Student: The target is a LuxR family transcriptional regulator from a Betaproteobacteria bacterium, possibly just one domain: MLRRRPQPEAHRRSRRASETETLNAFAATRGLTPAEMGVLTLLLDGKTPKEIAATRGVAISTVRTQLKRLFAKTGTRRQADLVRWALGGS

The starting binder is an antibody Fv: VH: QVQLLESGGKLVKPGGSLRLSCAASGFLDDDVPMIWIRQAPGKGLEWISYIFLFNNNKIYADSLMGRFTISRDNAKNSLYLQMNSLRTEDTAVYYCARDDDQFDSDDTILIVIVHWGQGTLVTVSS VL: DIVMTQSPLSLPVTPGEPASISCRSSQSLLDSDGNQDLEWYLQKPGQSPQLLIYLASERLSGVPDRFSGSGSGTDFTLKISRVEAEDAGVYYCMQSYRDPLTFGGGTKVEIK

Folding the sequences together gives this model.
């Protein structure tokens, strides 16, 4: 009997390689700071805000502020919307 | 506590223009957006637009076809909705609203519409 | 646009009895974070809407625990375990999954 693999891991690996180059181009036009870009990259890797704070060695409140700035710069209201924006979708 | 008060609603003929105001009292930080929402008589609620106070980024519902414009005056702590080329289907109570942030167990930020003004009635009729 | 359909349109309820309101979306509201992007609002007579529930099941601080939300994908429910007179009004669901934000048509809860 064949076991099915989780879809999220396969999509994350595929998206990382292609999306990083495309995202760098869009980030420049939207004025994302290096810190904001770092947060967004980790979101695209499937990290939660809690995990991002731990990985980057910063307070959760710092990550929250960076995410809200990302929302304002991309015109999104939710983390899932921000991910969708970064992938070139609507 | 932030309180919101809309004003400027009145009877206007089709093709006319009108500017609505939303006065905010209390502290407004720039971390979350402000929103316009309308409710036609006997109908549901319809999102119109939101503005991010941090950078003035403005998002509009496509259905408005560029007829409405958001602006603000930070000195007066006020938000405006300029409505042009009004149609009878624009008849509604117009609400100014503000998001607030909530968090899930993973600290995912959830921007939800929490604070609403009282509404102002716009009637578009011959 | 995501179409939100509520039922019933009108719900007369005896004080102290439960109430149940259905909301159905034209597509799944499950986002990539595993959240159900659905909110519930109450508009009491003569008032503006007030938020009760976000993420389908999370009560906003200060909302009584007699209100509960449930559901996933396209089917969502708001329950009031024991309806009180102050619960009268029109209940709206809203999806926050994609712009434009869209609302259900409303369910009017009347106290008999």
């Amino acid at each position: 009997m064949l076991r099915r693999r989780p879809q999220p891991e396969a999509h994350r690996r595929s998206r990382r390689a292609s999306e990083t180059e495309t995202l760098n181009a869009f980030a420049a036009t939207r004025g994302l700071t290096p810190a904001e870009m770092g947060v967004l990259t980790l979101l695209l890797d499937g990290k939660t805000p809690k995990e991002i704070a731990a990985t980057r060695g910063v307070a959760i409140s710092t990550v929250r502020t960076q995410l809200k700035r990302l929302f304002a710069k991309t015109g999104t209201r939710r983390q899932a919307d921000l991910v969708r924006w970064a992938l070139g979708g609507s | 506590q932030v309180q919101l008060l809309e004003s400027g609603g009145k009877l206007v003929k089709p093709g006319g223009s009108l500017r609505l105001s939303c006065a905010a009292s209390g502290f407004l930080d720039d971390d979350v957006p402000m929103i316009w929402i309308r409710q036609a008589p006997g109908k549901g609620l319809e999102w119109i637009s939101y503005i991010f106070l941090f950078n003035n980024n403005k998002i509009y519902a496509d259905s408005l076809m560029g007829r409405f414009t958001i602006s603000r005056d930070n000195a007066k702590n006020s938000l405006y909705l300029q409505m042009n080329s009004l149609r009878t289907e624009d008849t509604a109570v117009y609400y100014c609203a503000r998001d607030d942030d909530q968090f899930d167990s993973d600290d995912t930020i959830l921007i939800v519409i929490v604070h609403w003004g009282q509404g102002t009635l716009v009637t578009v009729s011959s | 646009d995501i179409v939100m359909t509520q039922s019933p349109l009108s719900l007369p309820v005896t004080p102290g009895e439960p109430a149940s309101i259905s909301c159905r979306s034209s597509q799944s509201l499950l986002d990539s974070d595993g959240n159900q992007d659905l909110e519930w609002y109450l508009q009491k007579p003569g008032q503006s809407p007030q938020l009760l529930i976000y993420l389908a099941s999370e009560r906003l601080s200060g909302v009584p625990d007699r209100f509960s939300g449930s559901g996933s994908g396209t089917d969502f429910t708001l329950k009031i375990s024991r309806v009180e007179a102050e619960d009268a009004g029109v209940y709206y669901c809203m999806q926050s999954y994609r712009d434009p934000l869209t609302f259900g048509g409303g369910t009017k809860v009347e106290i008999k």

How does it sit on the target?

Tutor: All structures and outcomes here are computed predictions, not measurements. Numbering runs sequentially along each chain, without an antibody scheme.

In CDR-H3, VH Ile109 rests against target Arg64, Leu67, Lys68 and Phe71, while CDR-H2 covers the area around target Ala72. Acidic residues meet a basic surface: VH Asp99, Asp101 and Asp107 pair with target Arg77, Lys68 and Arg64 respectively, and VL Asp37 and Glu39 with target Arg78.

Student: What happens with VL Asn35→Tyr/Glu58→Asn?

Tutor: This variant ranks better, and both substitutions are carried forward. Neither position, in CDR-L1 and CDR-L2 respectively, touches the target consistently before or after, so the contacts do not explain the gain.

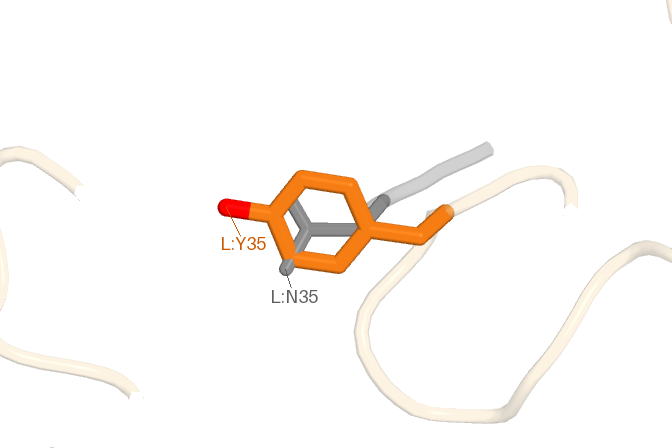
VL Asn35→Tyr is shown with the old side chain gray and the new one orange; target residues, blue in other close-ups, are too distant to appear. The close-ups each come from a single predicted structure, whose polar contacts are dashed; the description keeps to bonds found in a majority of the models.

Student: And VH Phe54→Pro/Asp106→Glu with VL Leu101→Val?

Tutor: Predicted affinity decreases sharply against the best design so far. VH Phe54 lies against target Arg69, Ala72 and Lys73, whereas proline only grazes Arg69. VH Glu106 loses the aspartate's contact with target Thr48 and its backbone hydrogen bond to Lys50. VL Val101 loses a faint contact with target Arg77, and the pose shifts. Any of these could contribute.

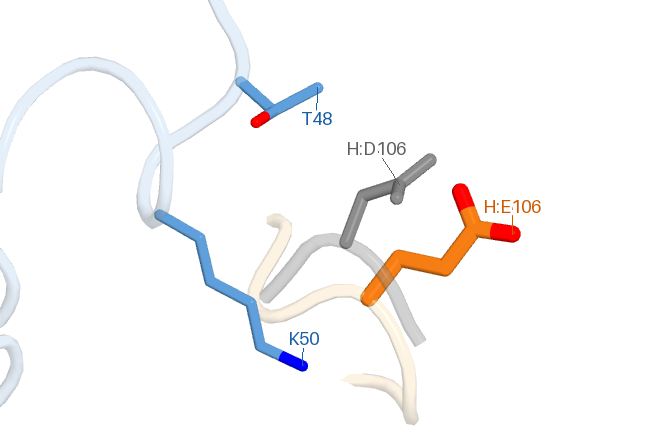
VH Asp106→Glu appears beside target Thr48 and Lys50.

Student: What about VH Phe52→Val/Ile109→Asp with VL Asp33→Tyr?

Tutor: It ranks far worse, and the model cannot place the antibody reliably. Shrinking VH Phe52 and putting a charge at VH 109 plausibly spoils their packing around target Phe71. VL Asp33's hydrogen bond to the target Ala80 backbone is also at stake.

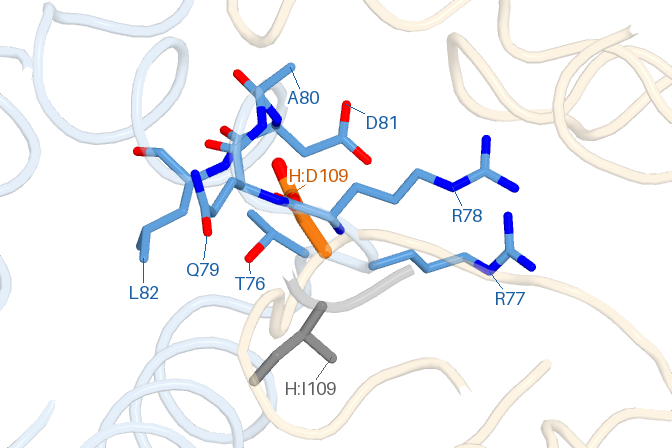
VH Ile109→Asp is overlaid on the earlier pose, with target residues Thr76 through Leu82.

Student: How does VH Asn57→Lys/Phe103→Tyr fare?

Tutor: It is inferior by the score. In CDR-H2, Asn57 hydrogen-bonds to the target Ala72 backbone, while lysine merely rests against target Gly75. Either ring at VH 103 contacts target Arg64. I suspect the lost bond and the added positive charge near a basic surface, though neither substitution is isolated.

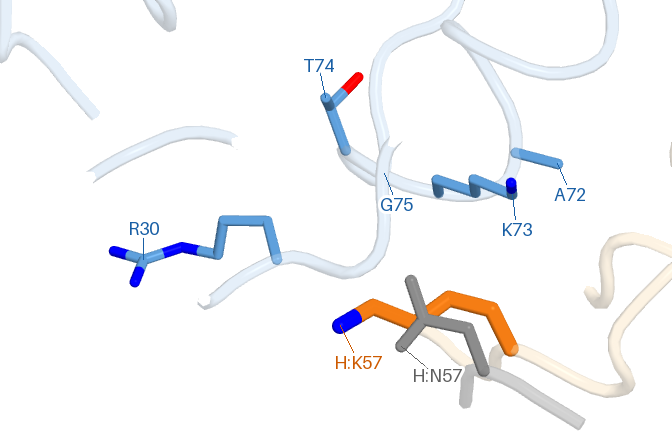
VH Asn57→Lys is drawn with target Arg30 and Ala72 through Gly75.

Student: And VH Ser105→Gln alone?

Tutor: Predicted affinity is essentially unchanged, so serine stays. This CDR-H3 position bonds to target Lys50 through its backbone, which either residue can supply.

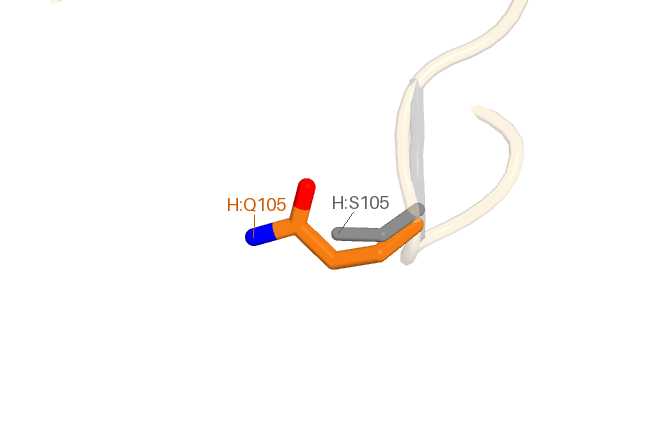
VH Ser105→Gln is shown with no target residue near enough to draw.

Student: What comes of VH Phe54→Tyr/Asn57→Ile with VL Asp33→Gly?

Tutor: By the model, it is far less likely to bind, and no dependable pose emerges. Isoleucine and glycine cannot reproduce the side-chain hydrogen bonds from VH Asn57 and VL Asp33 to the target backbone at Ala72 and Ala80. That may matter more than adding a hydroxyl at VH 54.

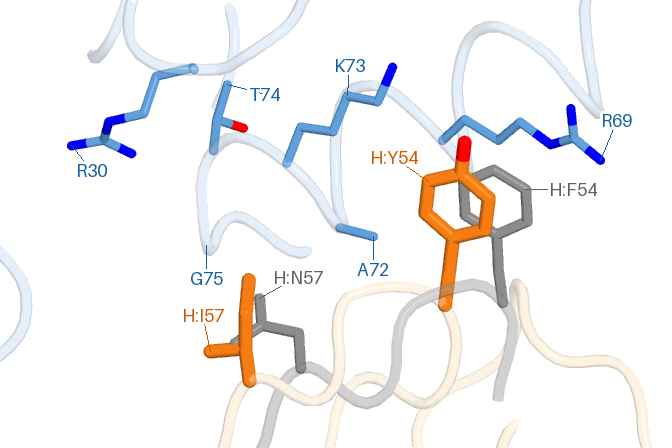
VH Phe54→Tyr/Asn57→Ile appears with target residues including Arg69, Ala72 and Lys73.

Student: And VH Phe54→Leu/Ile109→Val with VL Ser96→Arg?

Tutor: This ranks far worse, leaving the binding arrangement uncertain. Both VH substitutions shrink side chains that lie along a target helix. VL Ser96 hydrogen-bonds to target Arg78, so arginine there could bring crowding and repulsion.

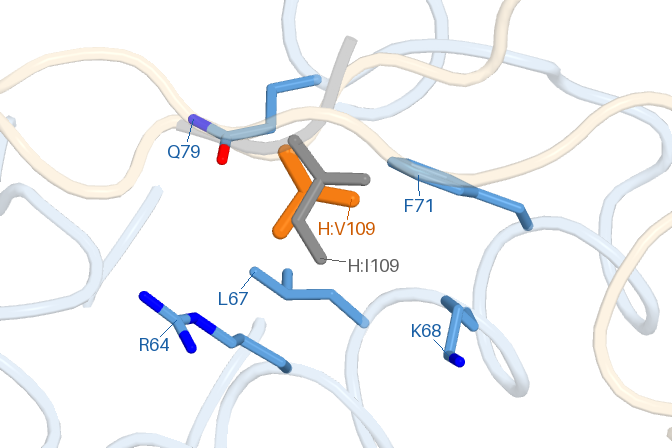
VH Ile109→Val is shown among target Arg64, Leu67, Lys68, Phe71 and Gln79.

Student: What does VH Thr108→Lys/Ile109→Thr do?

Tutor: It brings a large decrease in predicted affinity. VH Thr108 sits against target Gln79, but lysine only brushes it and Pro49. VH Thr109 keeps most of isoleucine's partners and gains a backbone bond to target Gln79, yet loses Arg64. The pose shifts, and CDR-H3 loses contacts with target Thr48 and Lys50. These two positions probably help seat the loop.

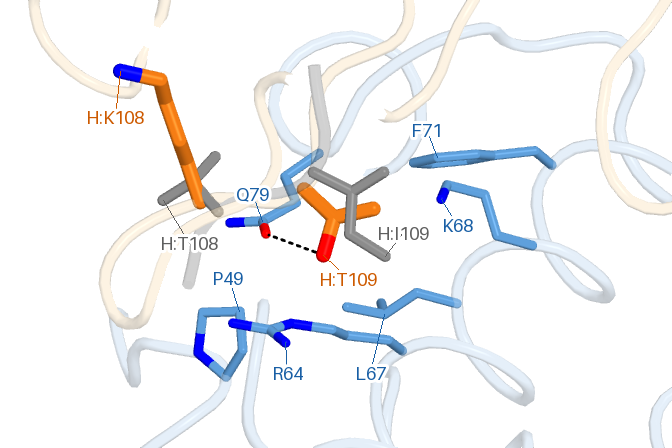
VH Thr108→Lys/Ile109→Thr is drawn with target residues including Pro49, Arg64, Phe71 and Gln79.

Student: How about VH Phe52→Tyr/Phe103→Tyr with VL Asp99→Leu?

Tutor: Predicted affinity increases, making this the best design so far. VH Tyr52 still covers target Phe71, Ala72 and Gly75, and adds a hydrogen bond to the Thr76 backbone. VH Tyr103 stays against target Arg64 and bonds to Lys68. VL Leu99 lightly touches target Gly75 and Arg77, where aspartate has no lasting contact. Adding hydroxyls while keeping the rings may explain the gain, but the substitutions cannot be credited separately.

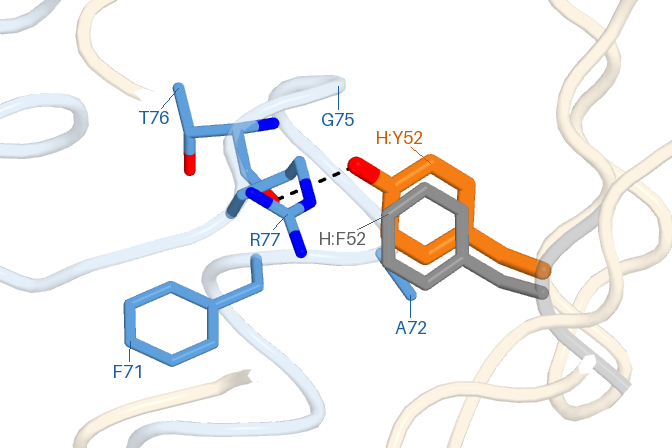
VH Phe52→Tyr is shown with the old binder overlaid on the new pose, near target Phe71, Ala72 and Gly75 through Arg77.

Student: And VH Phe54→Tyr/Ser105→Asp with VL Tyr97→Phe?

Tutor: It ranks about level and is not adopted. Either ring at VH 54 meets target Arg69 and Ala72, VH 105 keeps its backbone bond to target Lys50, and VL 97 keeps its packing and backbone bond with target Arg84. The tolerance of VH Tyr54 here suggests that its earlier companions are the more damaging substitutions.

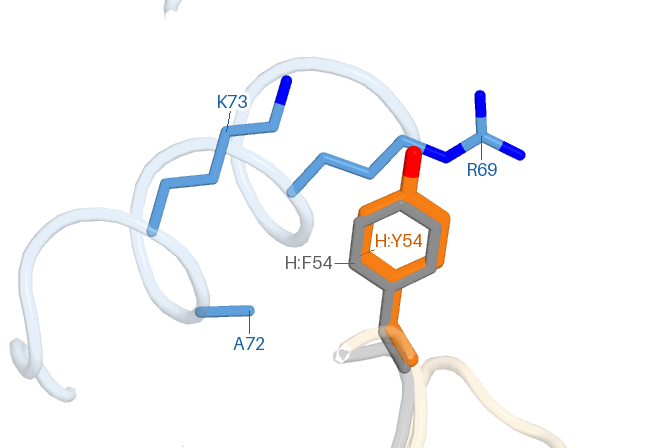
VH Phe54→Tyr appears beside target Arg69, Ala72 and Lys73.

Student: What about VL Asp37→Tyr alone?

Tutor: By the model, it is about as likely to bind, so aspartate stays. The salt bridge to target Arg78 gives way to ring packing, while VL Asp31 picks up a salt bridge to that arginine, perhaps compensating.

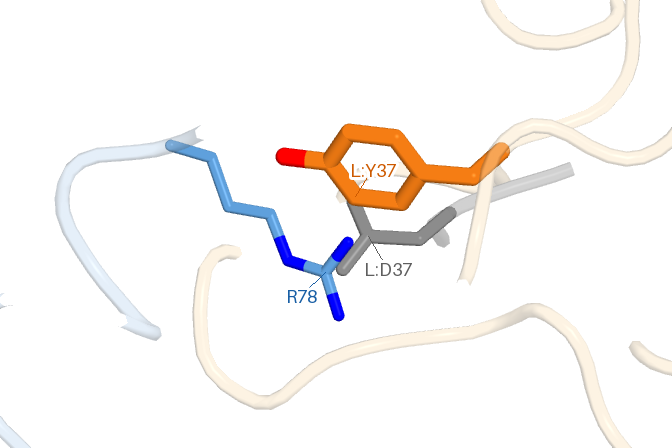
VL Asp37→Tyr is drawn with target Arg78.

Student: And VH Tyr52→Leu/Asp107→Gln with VL Asn58→Tyr?

Tutor: That variant is far inferior by the score and has no trustworthy placement. Leucine lacks the ring and hydroxyl that meet target Phe71 and Thr76, and neutral glutamine cannot keep the salt bridge to target Arg64. These seem likelier causes than the change at VL 58, which has no stable target contact beforehand.

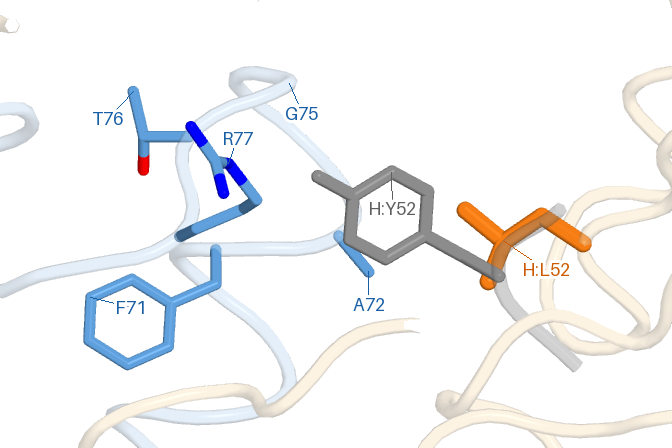
VH Tyr52→Leu is shown with target residues including Phe71 and Thr76.

Student: What happens with VH Ile111→Tyr?

Tutor: It ranks better and is carried forward. Isoleucine here contacts target Arg77 and makes a backbone bond to Arg78. Tyrosine reaches both target Phe71 and Arg77, with backbone bonds to both arginines. An aromatic ring plausibly suits a site between a phenyl ring and a flat, positively charged group. Contacts also change elsewhere, including loss of VL Glu39's salt bridge, but the net gain belongs to this single substitution.

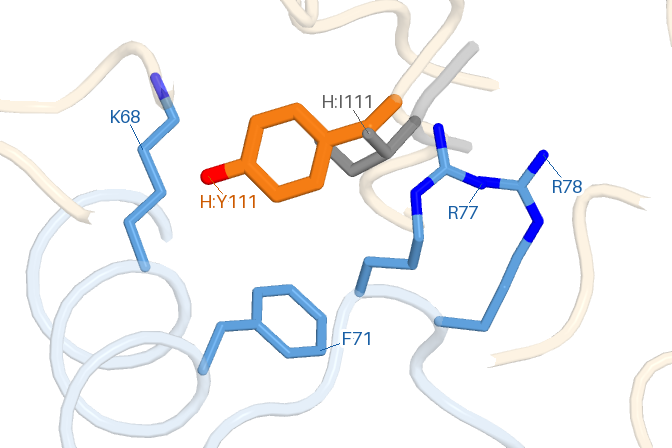
VH Ile111→Tyr appears among target Lys68, Phe71, Arg77 and Arg78.

Student: How does VH Asn55→Ile/Tyr103→Asn with VL Arg98→Tyr fare?

Tutor: Predicted affinity decreases. VH Ile55 touches target Ala72 and Lys73 but loses the hydrogen bond to the Ala72 backbone. VH Asn103 only skims target Arg64 and no longer bonds to Lys68. VL Tyr98 removes a positive charge near target Arg84, but also a salt bridge to Asp81. Each loss could contribute.

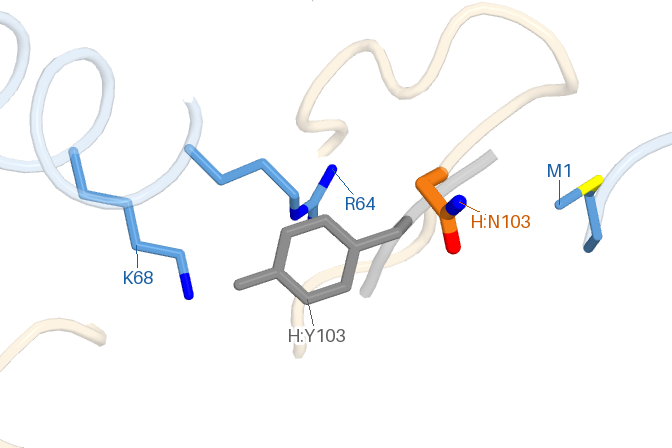
VH Tyr103→Asn is drawn with target Met1, Arg64 and Lys68.

Student: And VH Thr108→Tyr?

Tutor: It ranks worse. Threonine contacts target Gln79, while tyrosine also reaches Arg5, Thr48 and Pro49. However, VL Asp33 loses its hydrogen bond to target Gln79, and VL Ser96 its backbone bond to target Arg78. The extra bulk may disturb neighbouring interactions worth more than the added packing.

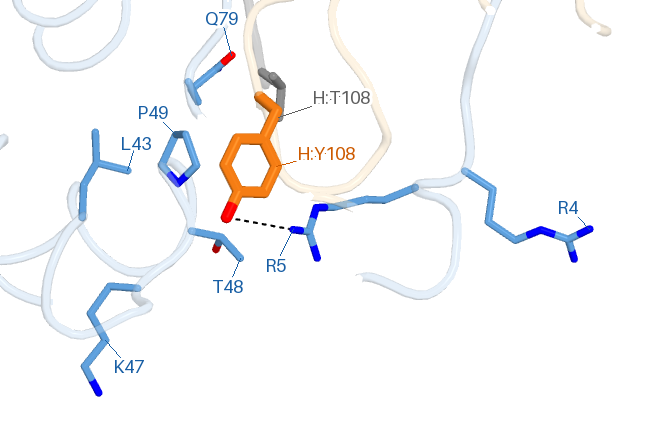
VH Thr108→Tyr is shown with target residues including Arg5, Thr48, Pro49 and Gln79.

Student: Which design is best overall?

Tutor: The one carrying VH Phe52→Tyr/Phe103→Tyr/Ile111→Tyr and VL Asn35→Tyr/Glu58→Asn/Asp99→Leu. It ranks far better than the start, with a confidently predicted interface: VH: QVQLLESGGKLVKPGGSLRLSCAASGFLDDDVPMIWIRQAPGKGLEWISYIYLFNNNKIYADSLMGRFTISRDNAKNSLYLQMNSLRTEDTAVYYCARDDDQYDSDDTILYVIVHWGQGTLVTVSS VL: DIVMTQSPLSLPVTPGEPASISCRSSQSLLDSDGYQDLEWYLQKPGQSPQLLIYLASNRLSGVPDRFSGSGSGTDFTLKISRVEAEDAGVYYCMQSYRLPLTFGGGTKVEIK

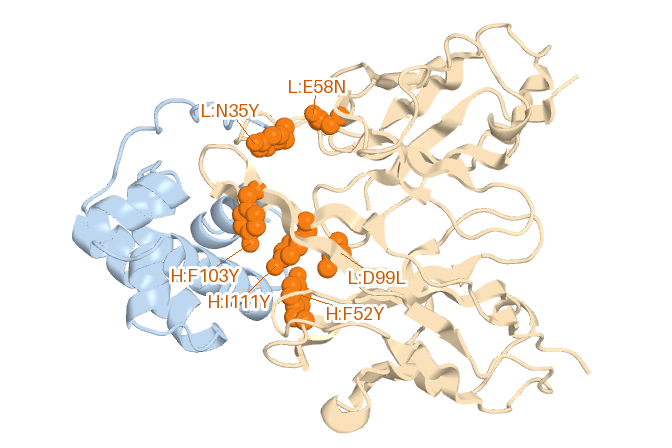
The final complex has the target pale blue and the binder pale orange, with side chains that differ from the start as orange spheres.

Student: What does this target want from a binder?

Tutor: The predictions favor surrounding target Phe71 with tyrosines at VH 52 and 111 and isoleucine at VH 109. They favor an aromatic ring at VH 54, tyrosine at VH 103, and asparagines at VH 55 and 57 to bond with the target Ala72 backbone. Aspartates at VH 99, 101 and 107 complement the basic surface, while the small, polar VL Ser96 meets target Arg78. VH 105 and VL 37 tolerate the replacements tried.

They disfavor long or bulky side chains at VH 108. They also disfavor variants that remove the contacting VH rings, make VH 109 smaller or polar, give up hydrogen bonds to the target backbone, or introduce lysine or arginine at the interface, although those lessons come from combined substitutions and are less certain.